A minibinder against a sulfotransferase family protein from Alteromonadaceae

Target sequence (possibly a single domain of the protein): MRIIFHFGPPKTGTSAIQKWLSSNTKWLVSQGVHYPQHSLDQNGVSSGNLRSVFSGDKGEFEFSPNLYQREIEKAQQNNCHTLLFSSEFFFRNIELISQNVPAAEFVGYIRFGLETLQSSYNQAVKRHGRTALFAPASHTQSTLTTLSSKIDVVGEGRFILRPYHKSLFVKGSLVPDFLEAIGVDASEVDTSVGRVNPSYSIEAIEVKRWFNQLPSASLQTRLDLALQGYGSGEAFSLLNDKEFETAKKRYMVQLNSFIDKHKIHRGKEFLTFCKTLANHPYKAQELSNAQFETVLKTIVADKKLTYTALYTAYRLAQKQQDNLTNPERIASLNKVVPGWIKLVAKCKAALASKSSGDSI

Starting minibinder, 77 residues: MRKKLSDKELKREVRKFLFKEIDDPYFQQEIEDILNRYLNREISLEELKEKAKEKFGGYSKEWAKKFEKLLKILGRR

In silico complex, binder last:
């Protein structure tokens, strides 16, 4: 039985691959592939198959031979010749997985580091509380260097490495390319794929980045969902042309060194495509107070967020105004919220204070 | 903590910290890579602390508490 771990790394379409795999498990069984069920986080985002082979709590995850053996047994019961696991969390655990599963093969995509700079920053703002401006000179992606070290430890022959570039994908599509990489005939697979976790517009980045200063996980989750899809979806760059060319030179050295050392499917063609990569139109991280207000009014008008949530944010921002960048946005936030919403909130607070003890 | 940590123990404690406090696999890997450079004698402990401070510094003030926890772990060397 082949045992395959798709490790990502992050920003190589792992969510899109995992969504397709989890939606097509019966078809995969018909191809002799067992793919375990996912578990979801609070935002409906999957960690993939992490819990199929690892047990414990956050910070204490360990490889579980018992969970792994259970998935082998399920694969055998379905007459599968391949057991496939997928999770971005496998990347940092490749060595541990290799030690526990000597037969494991590791499948992953190689993305040009320059292209991951903005997407990693976007994800940090969107999901991880980033408050600072984008700083390409000080922002280093070490994914290829890290992967190279893991290949050296585990062995070249245990890795299947494919370029992350649409012109090099089988049928021009990520999912068919992934299936072919693991030995599954993708000739009949539909190339149509829905959008998953869209990138923020510049306006969404700047709104979210400001709100990330506020101490409320539930607010940040709701705001992220509300900001998804805001704006035109136009491609843009946070790198001006000088920064882009400087970063491109740096990442071309990194990629060329990796491809010279390791076996990559169509690696020379990938180098050629990366060398000719052009910048998108630059957008500075500048948002006026009027634009800030417009974004907030729009997401409320689209029923993606409430004025009550914005007023709660206003109250949190007031409590820490001496510690905020762009503190003038506190006034903008207050201006967006209708007076009757503020009155209702004040009445509810007064009634709660008159009750003996807090309900919770 | 009174006890000094070995290289293996330090790596384990930093990984536990990262999984518990950080929900970003990229950020986790970047800190672990910097730690590995220190463990491989490529950079000093002070250089490790400075590089980590830079990575944490782009987040809200709550992250200062996370960085202090990391410094306490590193201080056991």
């Amino acid at each position: 039985m082949r045992i395959i771990f798709h490790f990502g790394p992050p920003k190589t379409g792992t969510s899109a691959i995992q969504k397709w795999l989890s939606s097509n498990t019966k078809w995969l069984v018909s191809q002799g592939v067992h793919y375990p069920q996912h578990s979801l986080d609070q935002n409906g985002v999957s960690s993939g198959n992490l819990r199929s082979v690892f047990s414990g709590d956050k910070g204490e995850f360990e490889f579980s031979p018992n969970l792994y053996q259970r998935e082998i047994e399920k694969a055998q019961q379905n007459n599968c010749h391949t057991l496939l696991f997928s999770s971005e969390f496998f990347f940092r655990n490749i060595e541990l997985i290799s030690q526990n599963v000597p037969a494991a093969e590791f499948v992953g995509y190689i993305r040009f580091g320059l292209e991951t700079l903005q997407s990693s920053y976007n994800q940090a703002v969107k999901r991880h509380g980033r408050t600072a401006l984008f700083a390409p000179a000080s922002h280093t992606q070490s994914t290829l260097t890290t992967l190279s070290s893991k290949i050296d430890v585990v062995g070249e022959g245990r890795f299947i490495l494919r370029p992350y570039h649409k012109s090099l994908f089988v049928k021009g599509s990520l999912v068919p390319d992934f299936l072919e990489a693991i030995g599954v005939d993708a000739s009949e697979v539909d190339t149509s794929v829905g959008r998953v976790n869209p990138s923020y517009s510049i306006e969404a980045i700047e709104v979210k980045r400001w709100f990330n200063q506020l101490p409320s996980a539930s607010l940040q989750t709701r705001l992220d969902l509300a900001l998804q899809g805001y704006g035109s979806g136009e491609a843009f760059s946070l790198l001006n042309d000088k920064e882009f060319e400087t970063a491109k030179k740096r990442y071309m050295v990194q990629l060329n060194s990796f491809i010279d050392k390791h076996k990559i499917h169509r690696g020379k063609e990938f180098l050629t495509f990366c060398k000719t990569l052009a910048n998108h139109p630059y957008k500075a991280q500048e948002l006026s107070n009027a634009q800030f207000e417009t974004v907030l009014k729009t997401i409320v008008a689209d029923k993606k967020l409430t004025y009550t949530a914005l007023y709660t944010a206003y109250r949190l921002a007031q409590k820490q105004q001496d510690n905020l960048t762009n503190p003038e946005r506190i006034a903008s936030l207050n201006k967006v919220v209708p007076g009757w919403i503020k009155l209702v909130a004040k009445c509810k607070a007064a009634l709660a204070s008159k009750s003996s003890g807090d309900s919770i | 903590m009174r006890k000094k940590l070995s290289d293996k123990e330090l790596k384990r404690e930093v990984r536990k910290f990262l999984f518990k406090e950080i929900d970003d696999p990229y950020f986790q890997q970047e800190i672990e890579d910097i730690l590995n450079r220190y463990l491989n004698r490529e950079i000093s402990l002070e250089e490790l602390k400075e590089k980590a401070k830079e990575k944490f510094g782009g987040y809200s003030k709550e992250w200062a508490k996370k960085f202090e926890k990391l410094l306490k772990i590193l201080g056991r060397r």

The site combined helical and loop residues of the target. On one side, target Arg92 lay among Pro10, Phe91, Asn93 and the loop from Lys58 to Glu60, facing the binder's first two helices. On the other, the target segment from His128 to Ala132 met the end of the binder's third helix and the following loop. All structures and binding effects described here are model predictions, and none was measured. Each trial was compared with the parent, the best design up to that point.

In the first trial, Leu18His was computed to be unfavorable. Leu18, in the binder's first helix, had only grazed target Arg92, and histidine found no steady partner. Binder Tyr26 lost its hydrogen bond to the backbone of target Pro10, so the polar ring may have acted indirectly, by disturbing the binder's own packing.

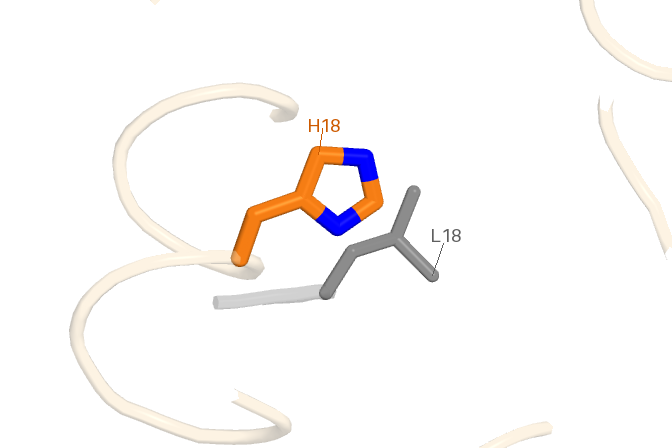
Leu18His, with the parent overlaid on the new pose and no target residue near enough to draw; close-ups show old side chains in gray, new ones in orange and target residues in blue. Only one of the repeated predictions is pictured each time, with dashes for its possible hydrogen bonds; the text goes by what most predictions agree on, which may be fewer bonds.

Phe19Met/Asp23Glu/Glu32Ser was less likely to bind, by the model. Methionine still packed against target Arg92, and the glutamate at loop position 23 only brushed the target. In the second helix, serine traded a salt bridge with Arg92 for a hydrogen bond to target Ser142. Losing that charge pair was a plausible cost, although the three effects could not be separated.

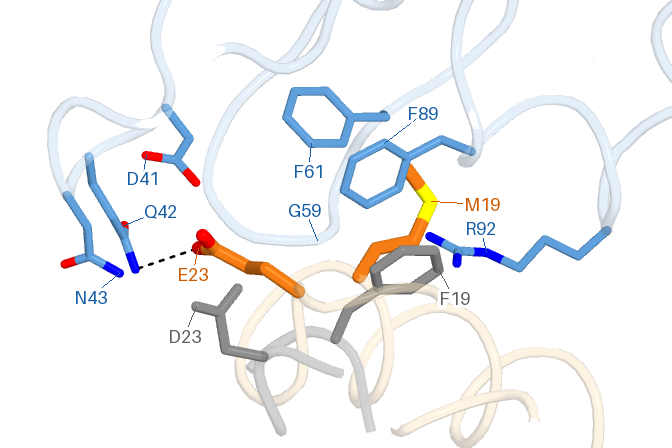
Phe19Met and Asp23Glu, with target residues including Gly59, Phe61, Phe89 and Arg92.

The next trial, Gln29Met/Glu32Asp/Ser60Met, was expected to hurt greatly. In the parent, Gln29 rested on target Phe91 and Thr146, Glu32 paired with target Arg92, and Ser60 lay lightly against the site. The variant could not be placed reliably on the target, leaving no new contacts to explain the loss.

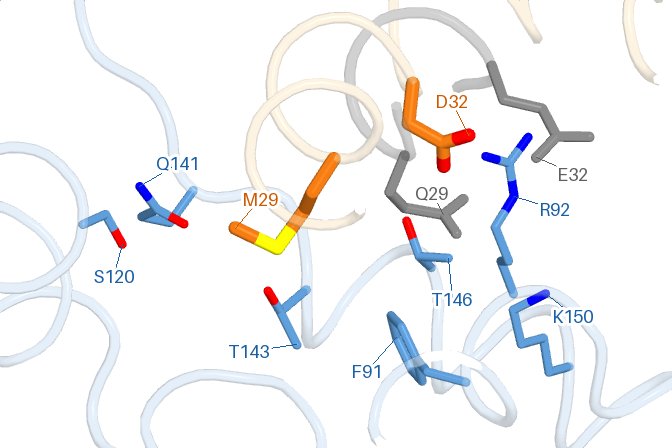
Gln29Met and Glu32Asp overlaid on the parent's pose, with target residues including Phe91, Arg92, Thr143 and Thr146.

Gln28Glu, in the second helix, was computed to be unfavorable. It converted a hydrogen bond with target Arg92 into a salt bridge, but the bond from binder Tyr26 to target Pro10 disappeared, as did the packing of binder Gln29 on target Thr146. An added charge pair evidently did not guarantee a better interface.

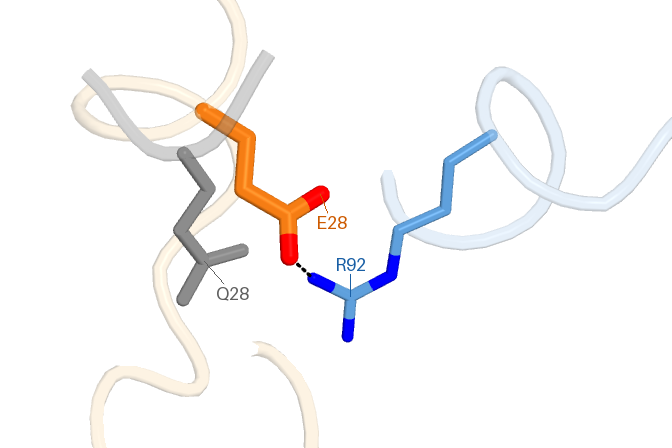
Gln28Glu beside target Arg92.

With Asp23Gln, the model made binding less likely. Neither side chain made more than glancing contact, but the pose shifted. Binder Gln29 gained a hydrogen bond to target Thr143 and binder Lys55 a backbone bond to target Arg130, while the Tyr26 bond was again lost.

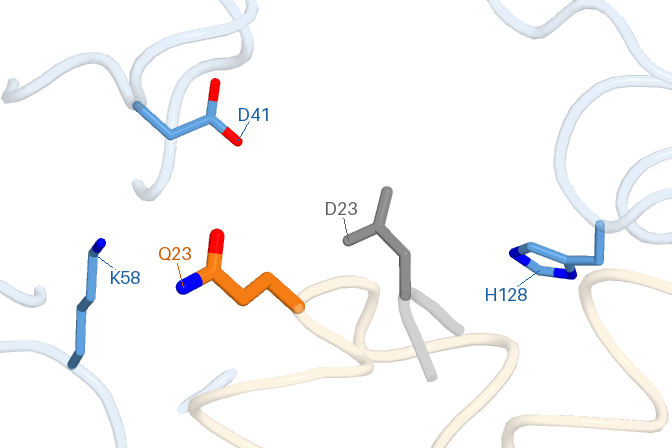
Asp23Gln with target Asp41, Lys58 and His128.

Asp23Lys was expected to help, and it became the parent. The lysine only skimmed target Asn43 and His128. Elsewhere, binder Gln29 moved from target Thr146 to a hydrogen bond with Thr143, binder Ser60 packed on target Gln213, and the Tyr26 bond survived. The benefit may have come from this small resettling, since the lysine's own contacts did not account for it.

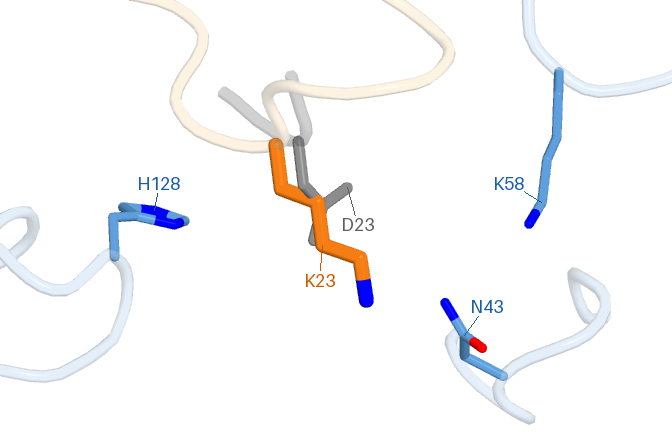
Asp23Lys with target Asn43, Lys58 and His128.

Arg15Glu/Gln29Met/Glu30Gln was computed to be strongly unfavorable. Binder Arg15 had packed on target Arg92 and hydrogen-bonded to its backbone and to Asn93, whereas glutamate hardly reached the target. Met29 packed on target Pro10 and Phe91 but could not keep the bond to Thr143, and Gln30 lost a bond to target His139. Every substitution removed hydrogen bonding, so none could be singled out.

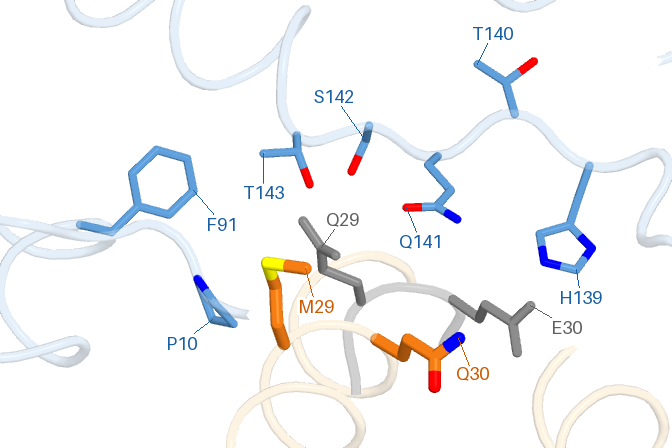
Gln29Met and Glu30Gln, with target residues including Pro10, Phe91, His139 and Thr143.

Lys23Glu was expected to hurt. The glutamate lay loosely near target Lys58 and His128, and binder Ser60 no longer packed on target Gln213. Although a negative charge might have seemed suited to a neighboring lysine, no steady salt bridge formed.

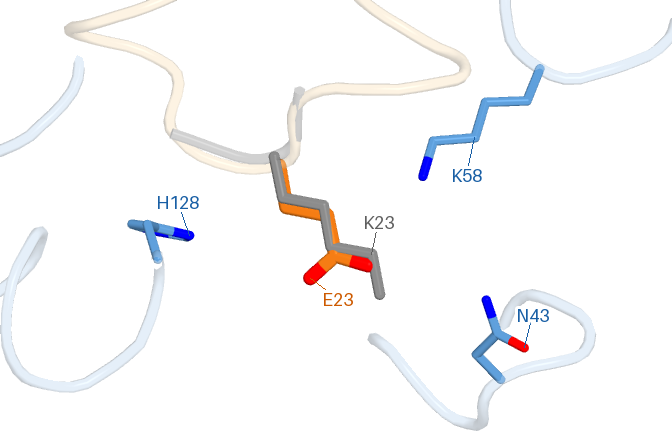
Lys23Glu with target Asn43, Lys58 and His128.

Gly58Gln left the design far less likely to bind, by the model. Binder Gly58, at the end of the third helix, had made backbone hydrogen bonds with target Thr131 and Ala132, and the variant had no dependable pose. Glycine permits close approach and unusual backbone angles, which this parent may have needed there.

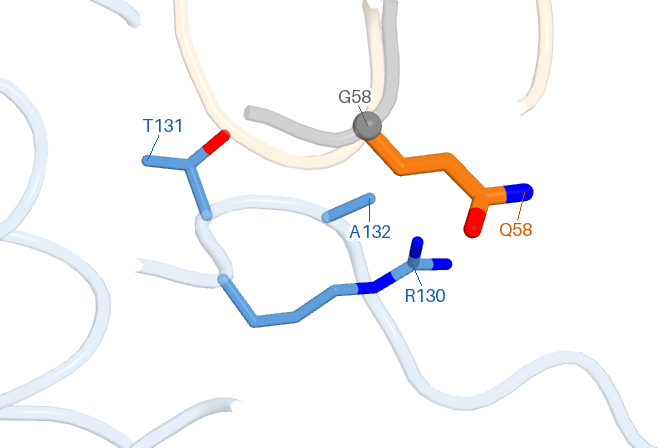
Gly58Gln overlaid on the parent's pose, with target Arg130, Thr131 and Ala132.

Phe19Asp was computed to be favorable and was carried forward alongside Lys23. The phenylalanine, in the first helix, had packed on target Lys58, Gly59, Phe61 and Phe89. Aspartate gave up that packing for a salt bridge with target Arg92. Charge pairing appeared to be worth more here than the ring, even though some packing elsewhere was also lost.

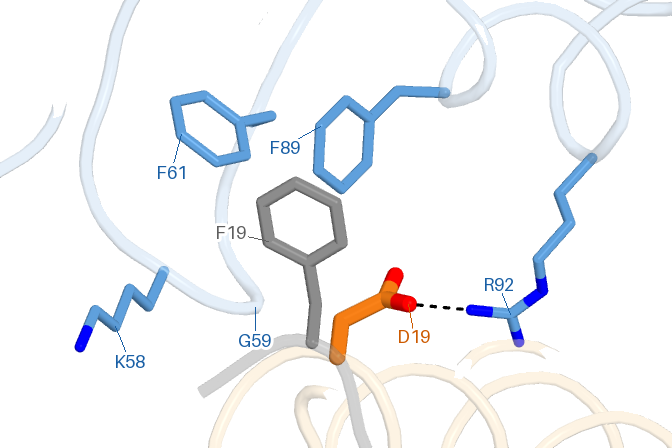
Phe19Asp with target Lys58, Gly59, Phe61, Phe89 and Arg92.

The conservative substitution Leu18Ile was expected to hurt. Both side chains just grazed target Arg92. Binder Asp24 gained a hydrogen bond to target His128, but binder Arg15 lost its packing and backbone bond at Arg92, and binder Pro25 slid off target Pro10. As with histidine, the effect seemed indirect, perhaps because isoleucine's branched shape altered how the helix sat.

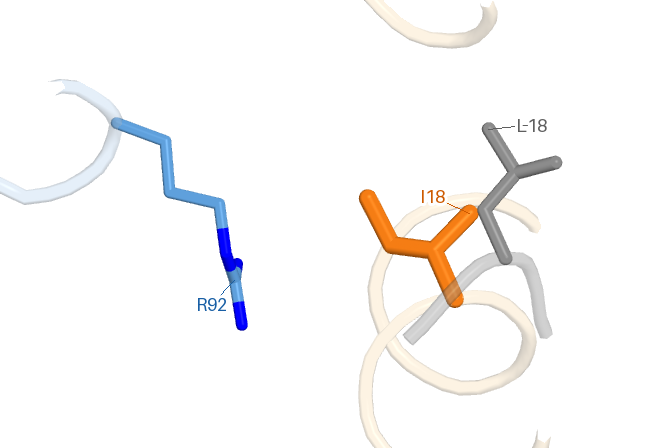
Leu18Ile beside target Arg92.

Pro25Trp/Gly58Gln/Ser60Asn was more likely to bind, by the model, and became the parent. Where proline had touched only target Pro10, tryptophan spread over Pro9, Pro10, Phe91 and Arg92, a surface suited to a broad aromatic ring, and its backbone bonded to Arg92. Binder Gln58 kept the backbone bonds to target Thr131 and Ala132 and added packing and a hydrogen bond at Arg130. Binder Asn60, replacing a loosely held serine, bonded to the backbones of target Gly129 and Asn212, while the Asp19 salt bridge was lost. Gly58Gln alone had been very unfavorable in an earlier parent, so its effect apparently depended on its surroundings, and no single substitution could be credited.

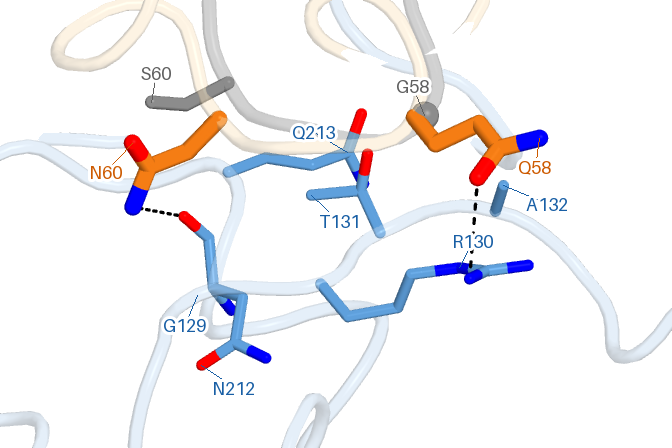
Gly58Gln and Ser60Asn with target Gly129, Arg130, Thr131, Ala132, Asn212 and Gln213.

Lys65Glu was computed to be roughly neutral and was not kept. Neither residue, in the binder's fourth helix, made steady contact with the target, which probably explained why a charge reversal mattered so little.

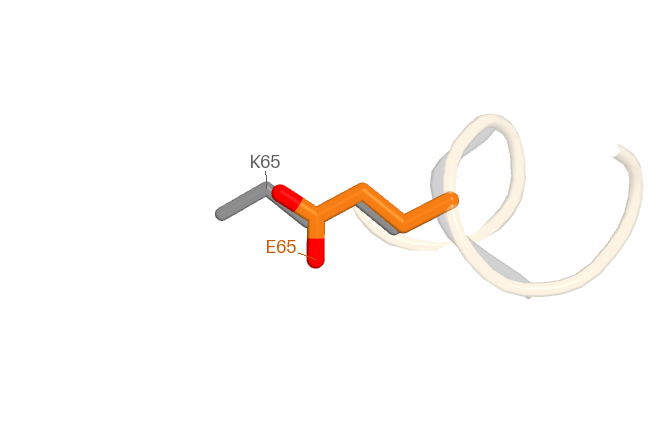
Lys65Glu, with no target residue near enough to draw.

Lys16Tyr/Asp24Thr/Asn60Tyr was expected to hurt severely. In the parent, Lys16 packed on target Gly59, Asp24 packed on target His128, and Asn60 bonded to the target backbone. The model found no convincing placement for the variant. Bulk at position 60 was one suspect, since methionine there had accompanied a similar result, but neither had been tried alone.

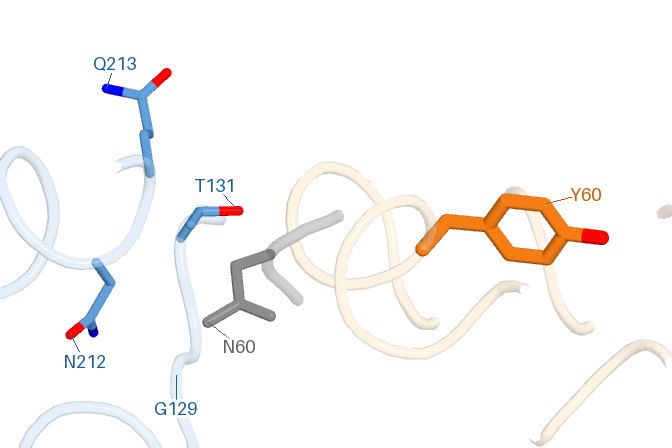
Asn60Tyr overlaid on the parent's pose, with target Gly129, Thr131, Asn212 and Gln213.

Lys23Asp/Gln58Gly/Leu71Phe was much less likely to bind, by the model. Asp23 formed a salt bridge with target Lys58, and binder Asp19 regained its pairing with target Arg92. However, glycine kept only the backbone bonds at position 58, losing the hold on target Arg130, and Phe71, like leucine, had no steady target contact. Binder Trp25 also left target Pro9 and Pro10, and binder Arg15 lost its bond to the Arg92 backbone. These losses seemed to outweigh the new charge pairs.

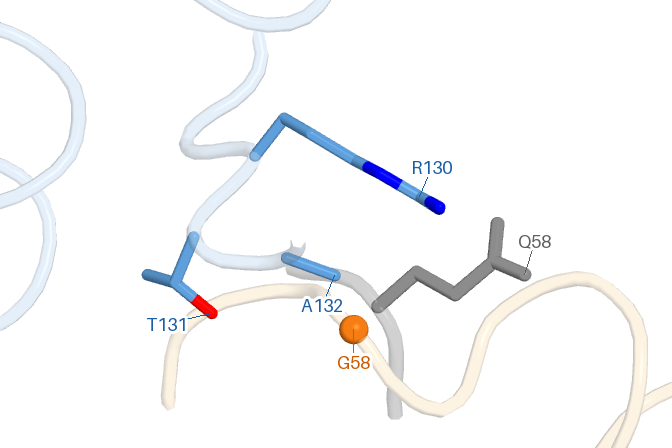
Gln58Gly with target Arg130, Thr131 and Ala132.

The best design overall carried Phe19Asp/Asp23Lys/Pro25Trp/Gly58Gln/Ser60Asn. By the model, it was far more likely to bind than the starting design, and its interface was predicted with confidence.

Final sequence: MRKKLSDKELKREVRKFLDKEIKDWYFQQEIEDILNRYLNREISLEELKEKAKEKFGQYNKEWAKKFEKLLKILGRR

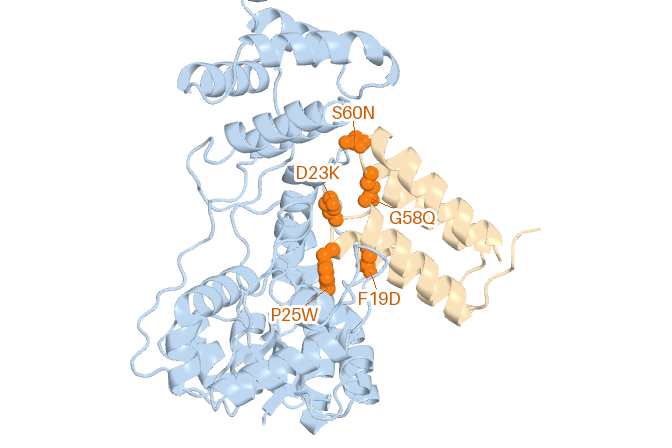
The whole final complex, with the target in pale blue, the binder in pale orange and side chains that differ from the start as orange spheres.

The predictions favored a binder that held both sides of the site. Around target Arg92, the best design used Arg15 for a backbone hydrogen bond, neutral Gln28 for a side-chain bond and acidic Glu32 for a salt bridge. Aromatic Trp25 and Tyr26 covered target Pro10 and its neighbors, while polar Gln29 and Asp33 bonded to target Thr143 and Ser142. Along target His128 to Ala132, it used backbone pairing from Gln58 and Asn60, with aromatic packing from Tyr59 and Trp63. Gln58 was favored only in company with Trp25 and Asn60.

The model also preferred Leu18, Asp19 and Lys23, although none made a favorable steady contact in the final complex. The predictions argued against replacing Leu18, against acidic residues or glutamine at position 23 and, less certainly, against methionine at 29 or bulky residues at 60. Above all, they discouraged adding salt bridges at the expense of the contacts around target Pro10 and the backbone of Arg92.